# An antibody Fv against bacterial Cas2

A tyrosine in a short loop marks this site on Cas2, a bacterial CRISPR-associated endoribonuclease. Both chains of the starting antibody reached it, while also covering a nearby hydrophobic strand and a lysine-bearing helix.

Target sequence: MKTRYLICYDITRPRRLQRIHKFLKARGFHIQYSVFLLHLGWQQFQEVKDEISEIINAKYDDVRIYPLPSACKEVILGIGNRLPKDIQFFT

Starting Fv: VH: EVQLVESGGGLVQPGGSLRLSCAASGYTISSSITHWVRQAPGKGLEWVGMIIPRTGSTRFNPNFKDRFTISADTSKNTAYLQMNSLRAEDTAVYYCATLGDTPYGLAYWGQGTLVTVSS VL: DIQMTQSPSSLSASVGDRVTITCKSSQSIYNSRHNINLLAWYQQKPGKAPKLLIYWASYLESGVPSRFSGSGSGTDFTLTISSLQPEDFATYYCQQSGSNSWTFGQGTKVEIK

Backbone model:
Amino acid sequence: MKTRYLICYDITRPRRLQRIHKFLKARGFHIQYSVFLLHLGWQQFQEVKDEISEIINAKYDDVRIYPLPSACKEVILGIGNRLPKDIQFFT
Amino acid sequence: EVQLVESGGGLVQPGGSLRLSCAASGYTISSSITHWVRQAPGKGLEWVGMIIPRTGSTRFNPNFKDRFTISADTSKNTAYLQMNSLRAEDTAVYYCATLGDTPYGLAYWGQGTLVTVSS
Amino acid sequence: DIQMTQSPSSLSASVGDRVTITCKSSQSIYNSRHNINLLAWYQQKPGKAPKLLIYWASYLESGVPSRFSGSGSGTDFTLTISSLQPEDFATYYCQQSGSNSWTFGQGTKVEIK
Repeated sequence: MKTRYLICYDITRPRRLQRIHKFLKARGFHIQYSVFLLHLGWQQFQEVKDEISEIINAKYDDVRIYPLPSACKEVILGIGNRLPKDIQFFT
Repeated sequence: EVQLVESGGGLVQPGGSLRLSCAASGYTISSSITHWVRQAPGKGLEWVGMIIPRTGSTRFNPNFKDRFTISADTSKNTAYLQMNSLRAEDTAVYYCATLGDTPYGLAYWGQGTLVTVSS
Repeated sequence: DIQMTQSPSSLSASVGDRVTITCKSSQSIYNSRHNINLLAWYQQKPGKAPKLLIYWASYLESGVPSRFSGSGSGTDFTLTISSLQPEDFATYYCQQSGSNSWTFGQGTKVEIK
């Protein structure tokens, strides 16, 4: 049974930022510059939490993980959604 | 091994349209961000825009206002640059590029595809 | 839009010389959330795609020779080649990613005497 996890991070040192980006890039979908979406089973999620904990400095860094409901729909607003009127989405 | 291959370049008349493809291998494009960069003959690099393939979110150089669009088909592991209302000044080599281990750095580039806009 | 201005536009130097290229942004590209300067340096040889050399102003990309280094902060940045080699003949570009619209400097062509 897999769940989608939205992982948002605010890392205050460059080398730790590189490490968390590399780690998440290998395991998930890039959503925004500091946001990844991972699709994990429960055991995989525990391993991911442990690895993130080893990468970050808990005193200075902030990582938030939100499990998403199975029926969750994405809504994209603002500057990040600049599709031309002549182009249709393929789903 | 990460590879990017652009295609779809060629000769097109002013006012015409052309769609470029960026076929990726060695990684899944939805795990990264894809950028388009162009270079006119004998000129410097110019950022065209980018897409986050997982969400479809895009950003553009304002100089291309509404003439260019960027899309992605994650099932084909391919990003696209649609160019409309082409002008002579759009003649360039078009590159796609993507992130490596660090955000904000374009570590992987294709070899480019030439677009020539001429009567 | 953040403009990037490189100096010089071109230079000629001998093998073994120390070469310095400067890049100035029209506004600060320091990101205080991550404590990084959002500035990259690329090398491009004729007929080839650009190659990332330096990211975050001073961090050397893997596989790039240690004679390359980057420095600077805020608006003023420098790429240094400590001992120029024949294979360093190329055009160098700085690039900012500190805004929603990325921009490159106009380039600096380095020629070997």

All structures here were predicted, and each mutation's effect was inferred from the computed quality of the interface, with nothing measured. Numbering is sequential along each chain. Antibody residues are labeled VH or VL, and unlabeled residues belong to the target. Each variant was made from and compared with the reference, the best design up to that point.

## The strand and the helix

VH Arg54Tyr + VH Thr55Val, in CDR-H2, was computed to be favorable and became the reference. The arginine had formed a salt bridge with Glu74 but lay close to the like-charged Arg4. Tyrosine kept its contacts with Phe29 and Ile31 and added Leu37, while valine replaced threonine against Ile31. A less polar surface probably suited this hydrophobic patch, though the credit cannot be divided between the mutations.

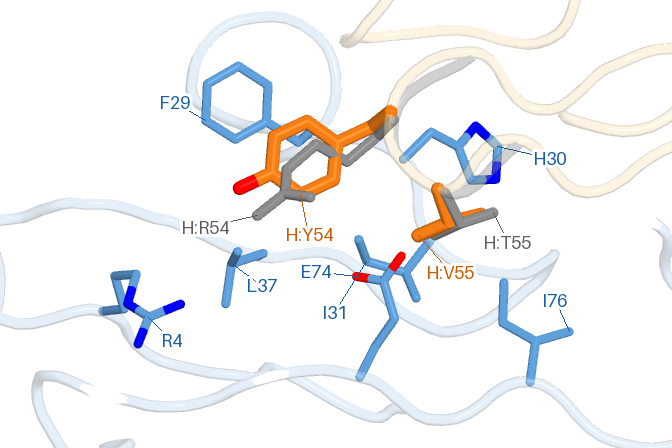
VH Arg54Tyr + VH Thr55Val near target Phe29, Ile31, Leu37 and Glu74, with old side chains gray, new ones orange and target residues blue. Here and below, any dashes link polar atoms that lie close in one sampled model; the text goes by what most predictions agree on, which may be fewer bonds.

In CDR-H3, VH Leu99Phe + VH Asp101Asn + VH Tyr104Lys was computed to be strongly unfavorable. No reliable binding mode emerged. The variant removed the charge that paired with Lys22 and replaced a ring lying against Tyr33 with a lysine, either of which may have mattered.

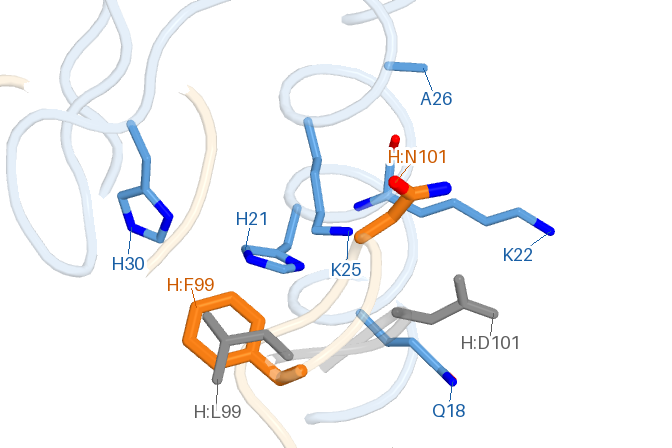
VH Asp101Asn and VH Leu99Phe, overlaid on the reference pose near target His21, Lys22 and Lys25.

## Around Tyr33

The CDR-H1 mutation VH Ile33Phe was computed to be favorable and was carried forward. Isoleucine had touched His30 and Tyr33; phenylalanine also reached Gln32, suggesting that a broad ring filled this space better. Nearby, VH Ser32 gained a hydrogen bond to Lys25, VH Pro103 met Tyr33, and VH Asp101 traded its Lys22 salt bridge for a hydrogen bond to Gln18.

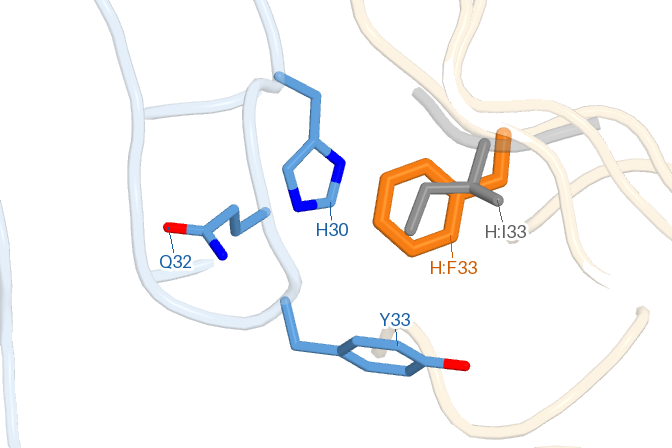
VH Ile33Phe beside target His30, Gln32 and Tyr33.

For VH Pro103Phe, the computed effect was strongly unfavorable. The ring kept proline's contacts with His21 and Tyr33 and added Leu17, but VH Asp101 lost its bond to Gln18. Proline restricts the backbone, so replacing it in this version of CDR-H3 may have disturbed the loop.

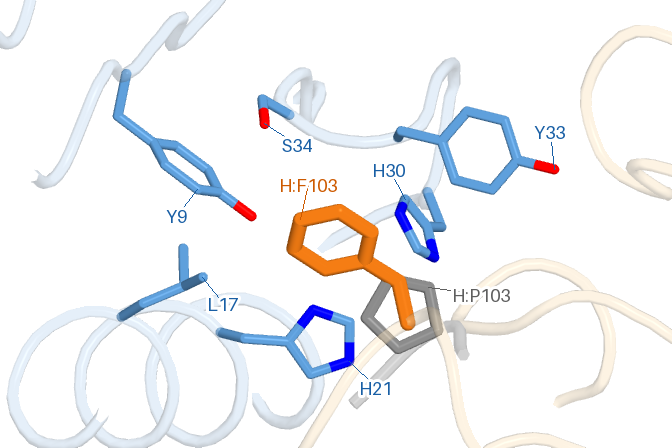
VH Pro103Phe among target Leu17, His21 and Tyr33.

## CDR-H2 and the target's Gly80 loop

VH Gly56Glu was computed to be neutral and was not kept. Glycine had only grazed Arg82, whereas glutamate lay against it and formed a salt bridge. Ion pairs at an interface rim often repay little more than the cost of displacing water, a possible explanation here.

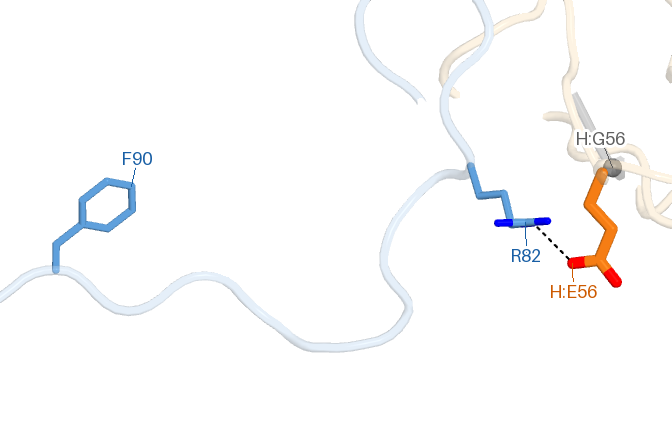
VH Gly56Glu beside target Arg82.

VH Ser30Tyr + VH Ile52Thr + VH Val55Phe was computed to be very unfavorable. VH Tyr30 preserved the Phe29 contact and the backbone hydrogen bond with His30, and VH Phe55 extended from Ile31 to Glu74 and Ile76. The smaller, polar VH Thr52, however, scarcely reached Ile31, and the bond from VH Asp101 to Gln18 disappeared. Poorer coverage of Ile31 is one plausible cause.

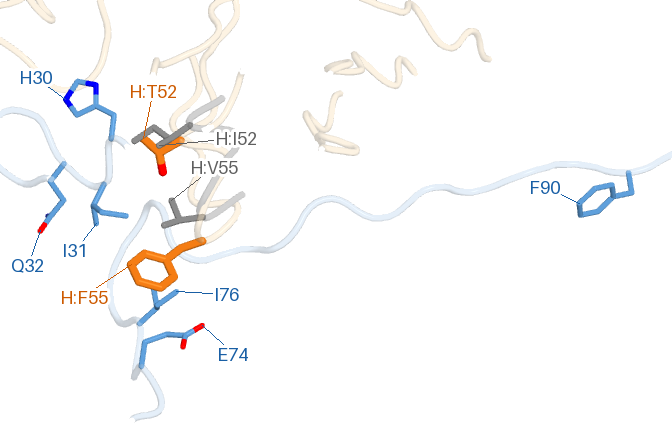
VH Val55Phe and VH Ile52Thr near target Ile31, Glu74 and Ile76.

VH Arg59His made no appreciable computed difference, so arginine stayed. It had no consistent target contact in this reference, and histidine merely brushed Ile79 and Gly80.

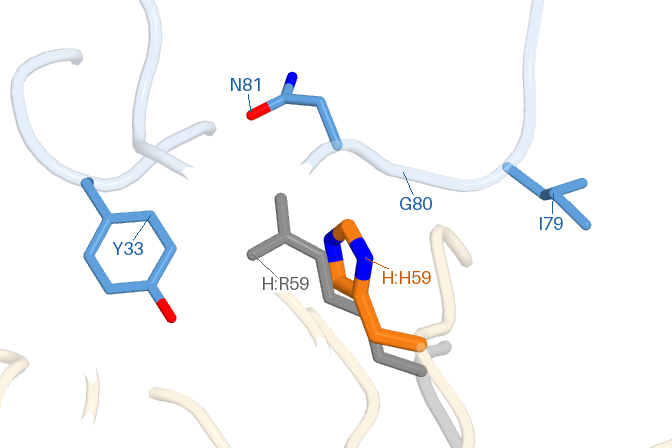
VH Arg59His near target Tyr33, Ile79 and Gly80.

## The helix and the Asp10 edge

The pair VH Asp101Met + VH Pro103Phe was computed to be strongly unfavorable. Methionine rested against Lys22 but lacked aspartate's hydrogen bonds to Gln18 and His21, and VH Thr102 also left Gln18. Phenylalanine again touched Leu17, His21 and Tyr33. New bonds from VL to Ser34 and Thr12 did not compensate. Since the phenylalanine alone had fared badly, methionine's share was unclear.

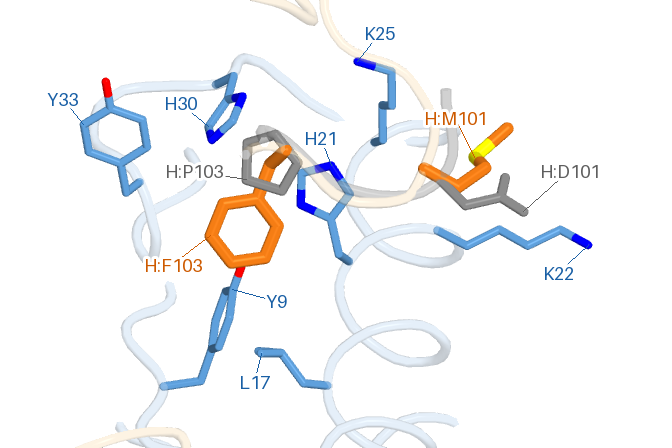
VH Pro103Phe + VH Asp101Met near target Leu17, His21, Lys22 and Tyr33.

In CDR-L1, VL Arg33Tyr was computed to be unfavorable. Arginine had lain against Asp10 in a salt bridge, while tyrosine only skimmed Asp10, Ile11 and Thr12. A bulky neutral ring seemed a poor exchange beside this acidic residue.

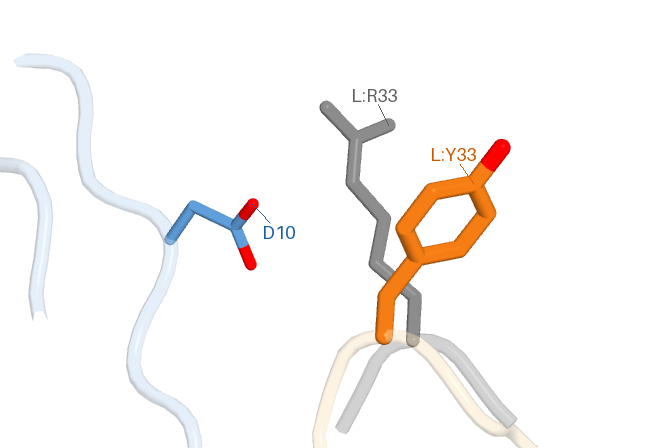
VL Arg33Tyr beside target Asp10.

A strongly unfavorable result was computed for VH Ser32Gly + VH Tyr54Val + VH Thr102Glu. The complex could not be modeled with confidence. These mutations removed the hydroxyl bonded to Lys25, shrank the side chain covering Phe29, Ile31 and Leu37, and put a charge where threonine had met Gln18. Their separate costs were unknown.

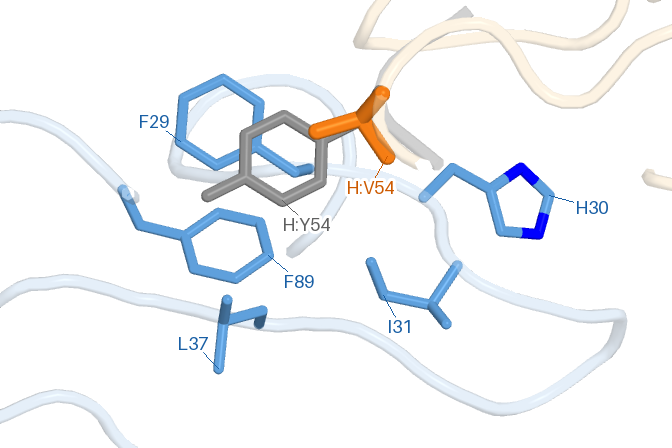
VH Tyr54Val near target Phe29, Ile31 and Leu37.

VH Leu99His + VH Pro103Phe + VH Gly105Pro was computed to be favorable, and all three entered the reference. VH His99 kept the backbone hydrogen bond to Lys25, and VH Pro105, like the glycine, made no lasting target contact. VH Phe103 now lay against His21, His30 and Tyr33, without the Leu17 contact seen earlier. VH Asp101 regained its Lys22 salt bridge, VH Thr102 took over the bond to Gln18, and VL Asn35 bonded to the Thr12 backbone, although VH Gly100 lost a bond to Lys25.

The same phenylalanine had been costly alone, so its value depended on its neighbors. One or both accompanying mutations may have reshaped the loop to seat the ring differently.

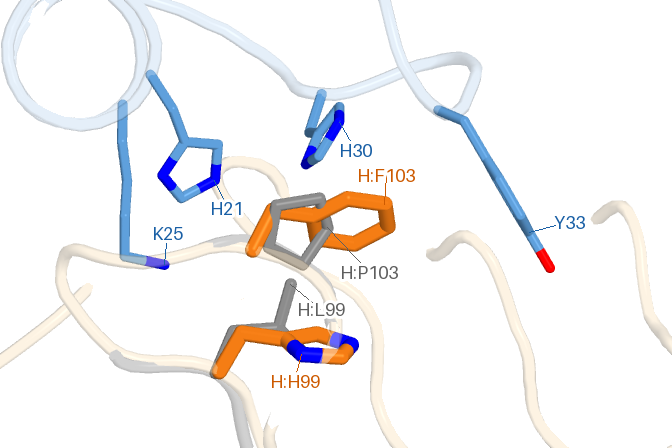
VH Pro103Phe and VH Leu99His near target His21, Lys25, His30 and Tyr33.

VL Tyr59Glu, in CDR-L2, was computed to be highly unfavorable. Tyrosine had rested on Pro14, whereas glutamate found no stable partner. The antibody shifted, separating VH Ser57 from Gly80 and loosening VL Arg33 from Asp10. Aromatic rings stack well on proline, and this contact may have helped orient the whole Fv.

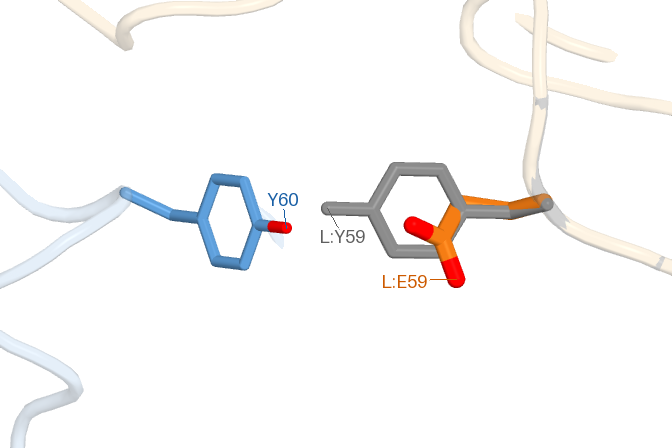
VL Tyr59Glu with target Tyr60, the reference antibody overlaid on the variant's pose.

## The Ile31 strand and its surroundings

The computed effect of VH Tyr54His + VH Thr58Ser + VL Arg33Asn was neutral, leaving the reference unchanged. Histidine still covered Phe29, Ile31 and Leu37. Serine lost threonine's marginal contacts with Ile79 and Arg82, VH Ser57 stopped resting on Gly80, and asparagine gave up the Asp10 salt bridge. That bridge was therefore dispensable in this combination, so its loss may not fully explain the cost of VL Arg33Tyr.

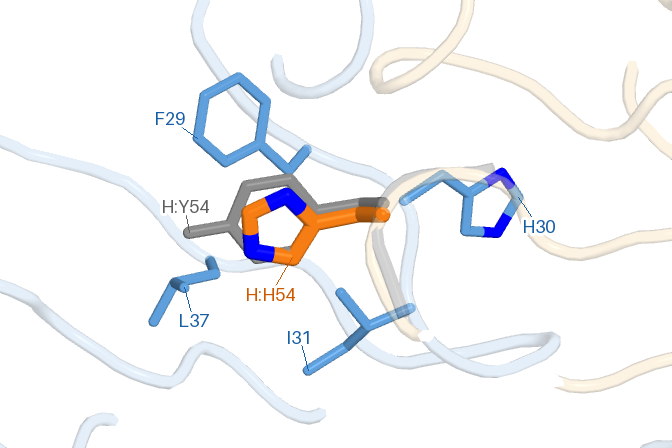
VH Tyr54His against target Phe29, Ile31 and Leu37.

VH Tyr54Phe + VH Val55Ile + VH Phe103Pro was computed to be strongly unfavorable. Both CDR-H2 replacements kept their predecessors' partners. The restored proline touched Leu17 and His21 but missed His30 and Tyr33, while VL Trp102 lost its hydrogen bond to Tyr33 and VH Ser57 its packing on Gly80. The remodeled CDR-H3 may have depended on the ring, though this reversal was not tested alone.

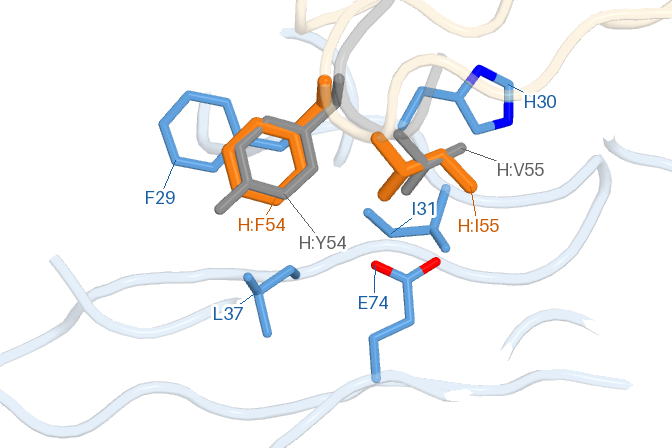
VH Tyr54Phe and VH Val55Ile near target Phe29, Ile31, Leu37 and Glu74.

With VH Ile52Arg + VH Tyr54Trp + VL Asn35Val, the computed change was again very unfavorable. Arginine replaced hydrophobic contact with Ile31 by hydrogen bonds to that residue's backbone and to Gln32. Tryptophan retained tyrosine's partners, but valine could not make the bond to Thr12, and VL Trp102 lost its bond to Tyr33. Placing a charge by the hydrophobic patch may have cost more than its new bonds returned.

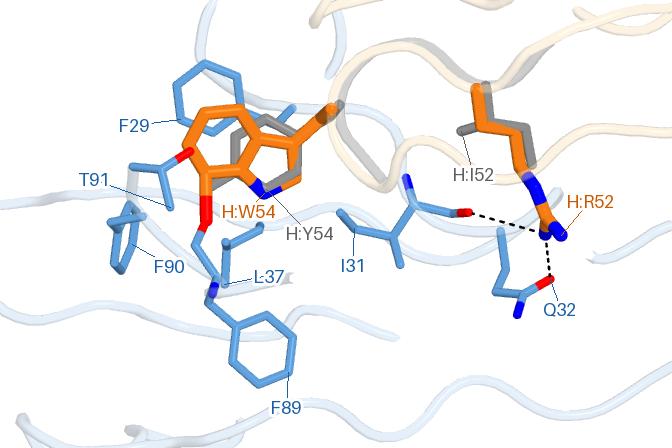
VH Tyr54Trp and VH Ile52Arg near target Phe29, Ile31, Gln32 and Leu37.

VH Tyr54Phe + VH Gly56Phe + VL Tyr55Gln was computed to be strongly unfavorable, with no dependable pose. It put a large ring where glycine had skirted Arg82 and Pro84 and replaced a framework tyrosine hydrogen-bonded to Gln18. The cause could not be assigned.

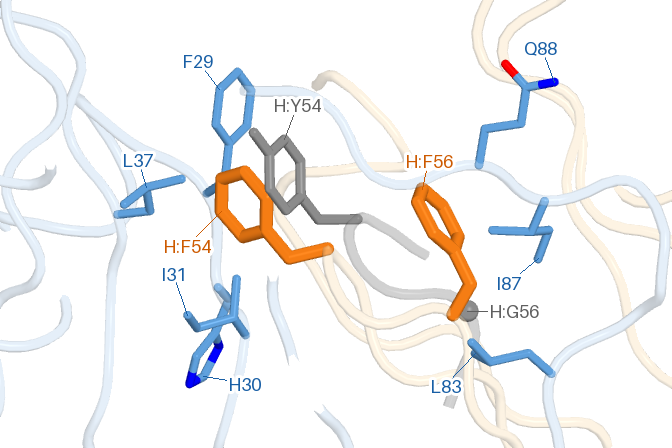
VH Tyr54Phe and VH Gly56Phe, overlaid on the reference pose near target Phe29, Ile31, Leu83 and Ile87.

VH Ser31Gly + VH Ser57Phe + VH Thr102Gly also had a large unfavorable computed effect. VH position 31 remained in light contact. VH Phe57 reached Ile79 and Gly80 but lacked serine's hydrogen bond to the Gly80 backbone, and VH Gly102 lacked threonine's to Gln18. Bonds from VH Ser32 to Lys25 and from VL Trp102 to Tyr33 vanished too, suggesting that small hydroxyl side chains helped hold the interface in register.

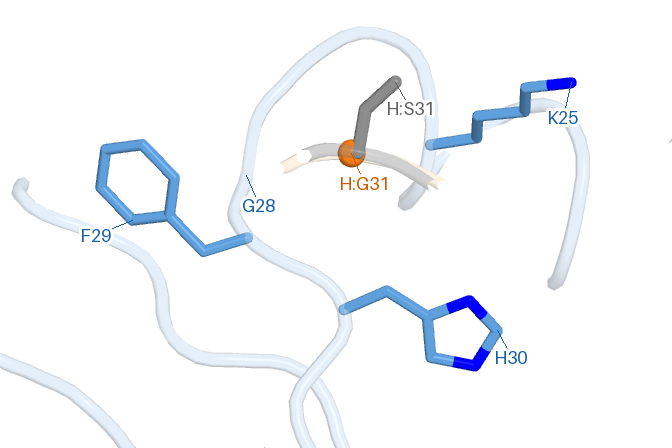
VH Ser31Gly near target Lys25, Gly28, Phe29 and His30.

VH Ile52Tyr + VH Arg59Pro + VH Phe103Tyr was computed to be strongly unfavorable. No trustworthy complex was predicted. In this reference, VH Arg59 hydrogen-bonded to Tyr33 and lay against it and Ile79. Proline could not supply that bond, and the two tyrosines may have crowded the spaces beside Ile31 and His30.

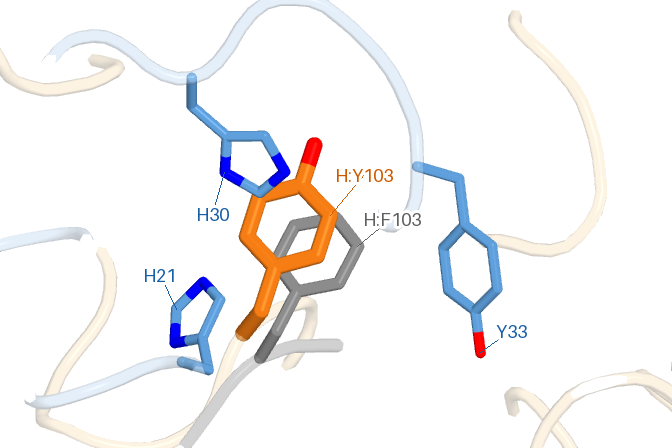
VH Phe103Tyr near target His21, His30 and Tyr33.

## The assembled interface

The best design carried VH Ile33Phe + VH Arg54Tyr + VH Thr55Val + VH Leu99His + VH Pro103Phe + VH Gly105Pro, with VL unchanged. It was computed to be far more favorable than the start, and its interface was predicted with confidence.

Final Fv: VH: EVQLVESGGGLVQPGGSLRLSCAASGYTISSSFTHWVRQAPGKGLEWVGMIIPYVGSTRFNPNFKDRFTISADTSKNTAYLQMNSLRAEDTAVYYCATHGDTFYPLAYWGQGTLVTVSS VL: DIQMTQSPSSLSASVGDRVTITCKSSQSIYNSRHNINLLAWYQQKPGKAPKLLIYWASYLESGVPSRFSGSGSGTDFTLTISSLQPEDFATYYCQQSGSNSWTFGQGTKVEIK

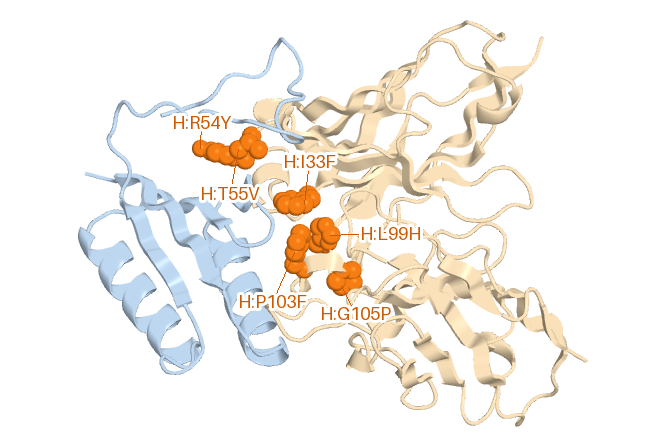
The final complex, with the target pale blue, the antibody pale orange and side chains differing from the start as orange spheres.

The predictions favored aromatic side chains around the target's His30 and Tyr33. VH Phe33 helped on its own, whereas VH Phe103 helped only as part of a set with VH His99 and VH Pro105. VH Tyr104, VH Arg59 and VL Trp102 also met Tyr33. On the Phe29, Ile31 and Leu37 patch, the preferred arrangement was a ring at VH 54, tyrosine or possibly histidine, with aliphatic side chains at VH 52 and VH 55.

Along the helix, the favored design offered polar partners: VH Asp101 for Lys22, and the hydroxyls of VH Ser32 for Lys25 and of VH Thr102 and VL Tyr55 for Gln18. Pro14 was best served by the ring of VL Tyr59.

The predictions argued against glutamate at VL 59, tyrosine at VL 33, and phenylalanine at VH 103 in the original loop. Replacing VH Ile52 or removing the small hydroxyls also looked risky, although the evidence came only from combined mutations. An extra salt bridge to Arg82 brought no predicted gain.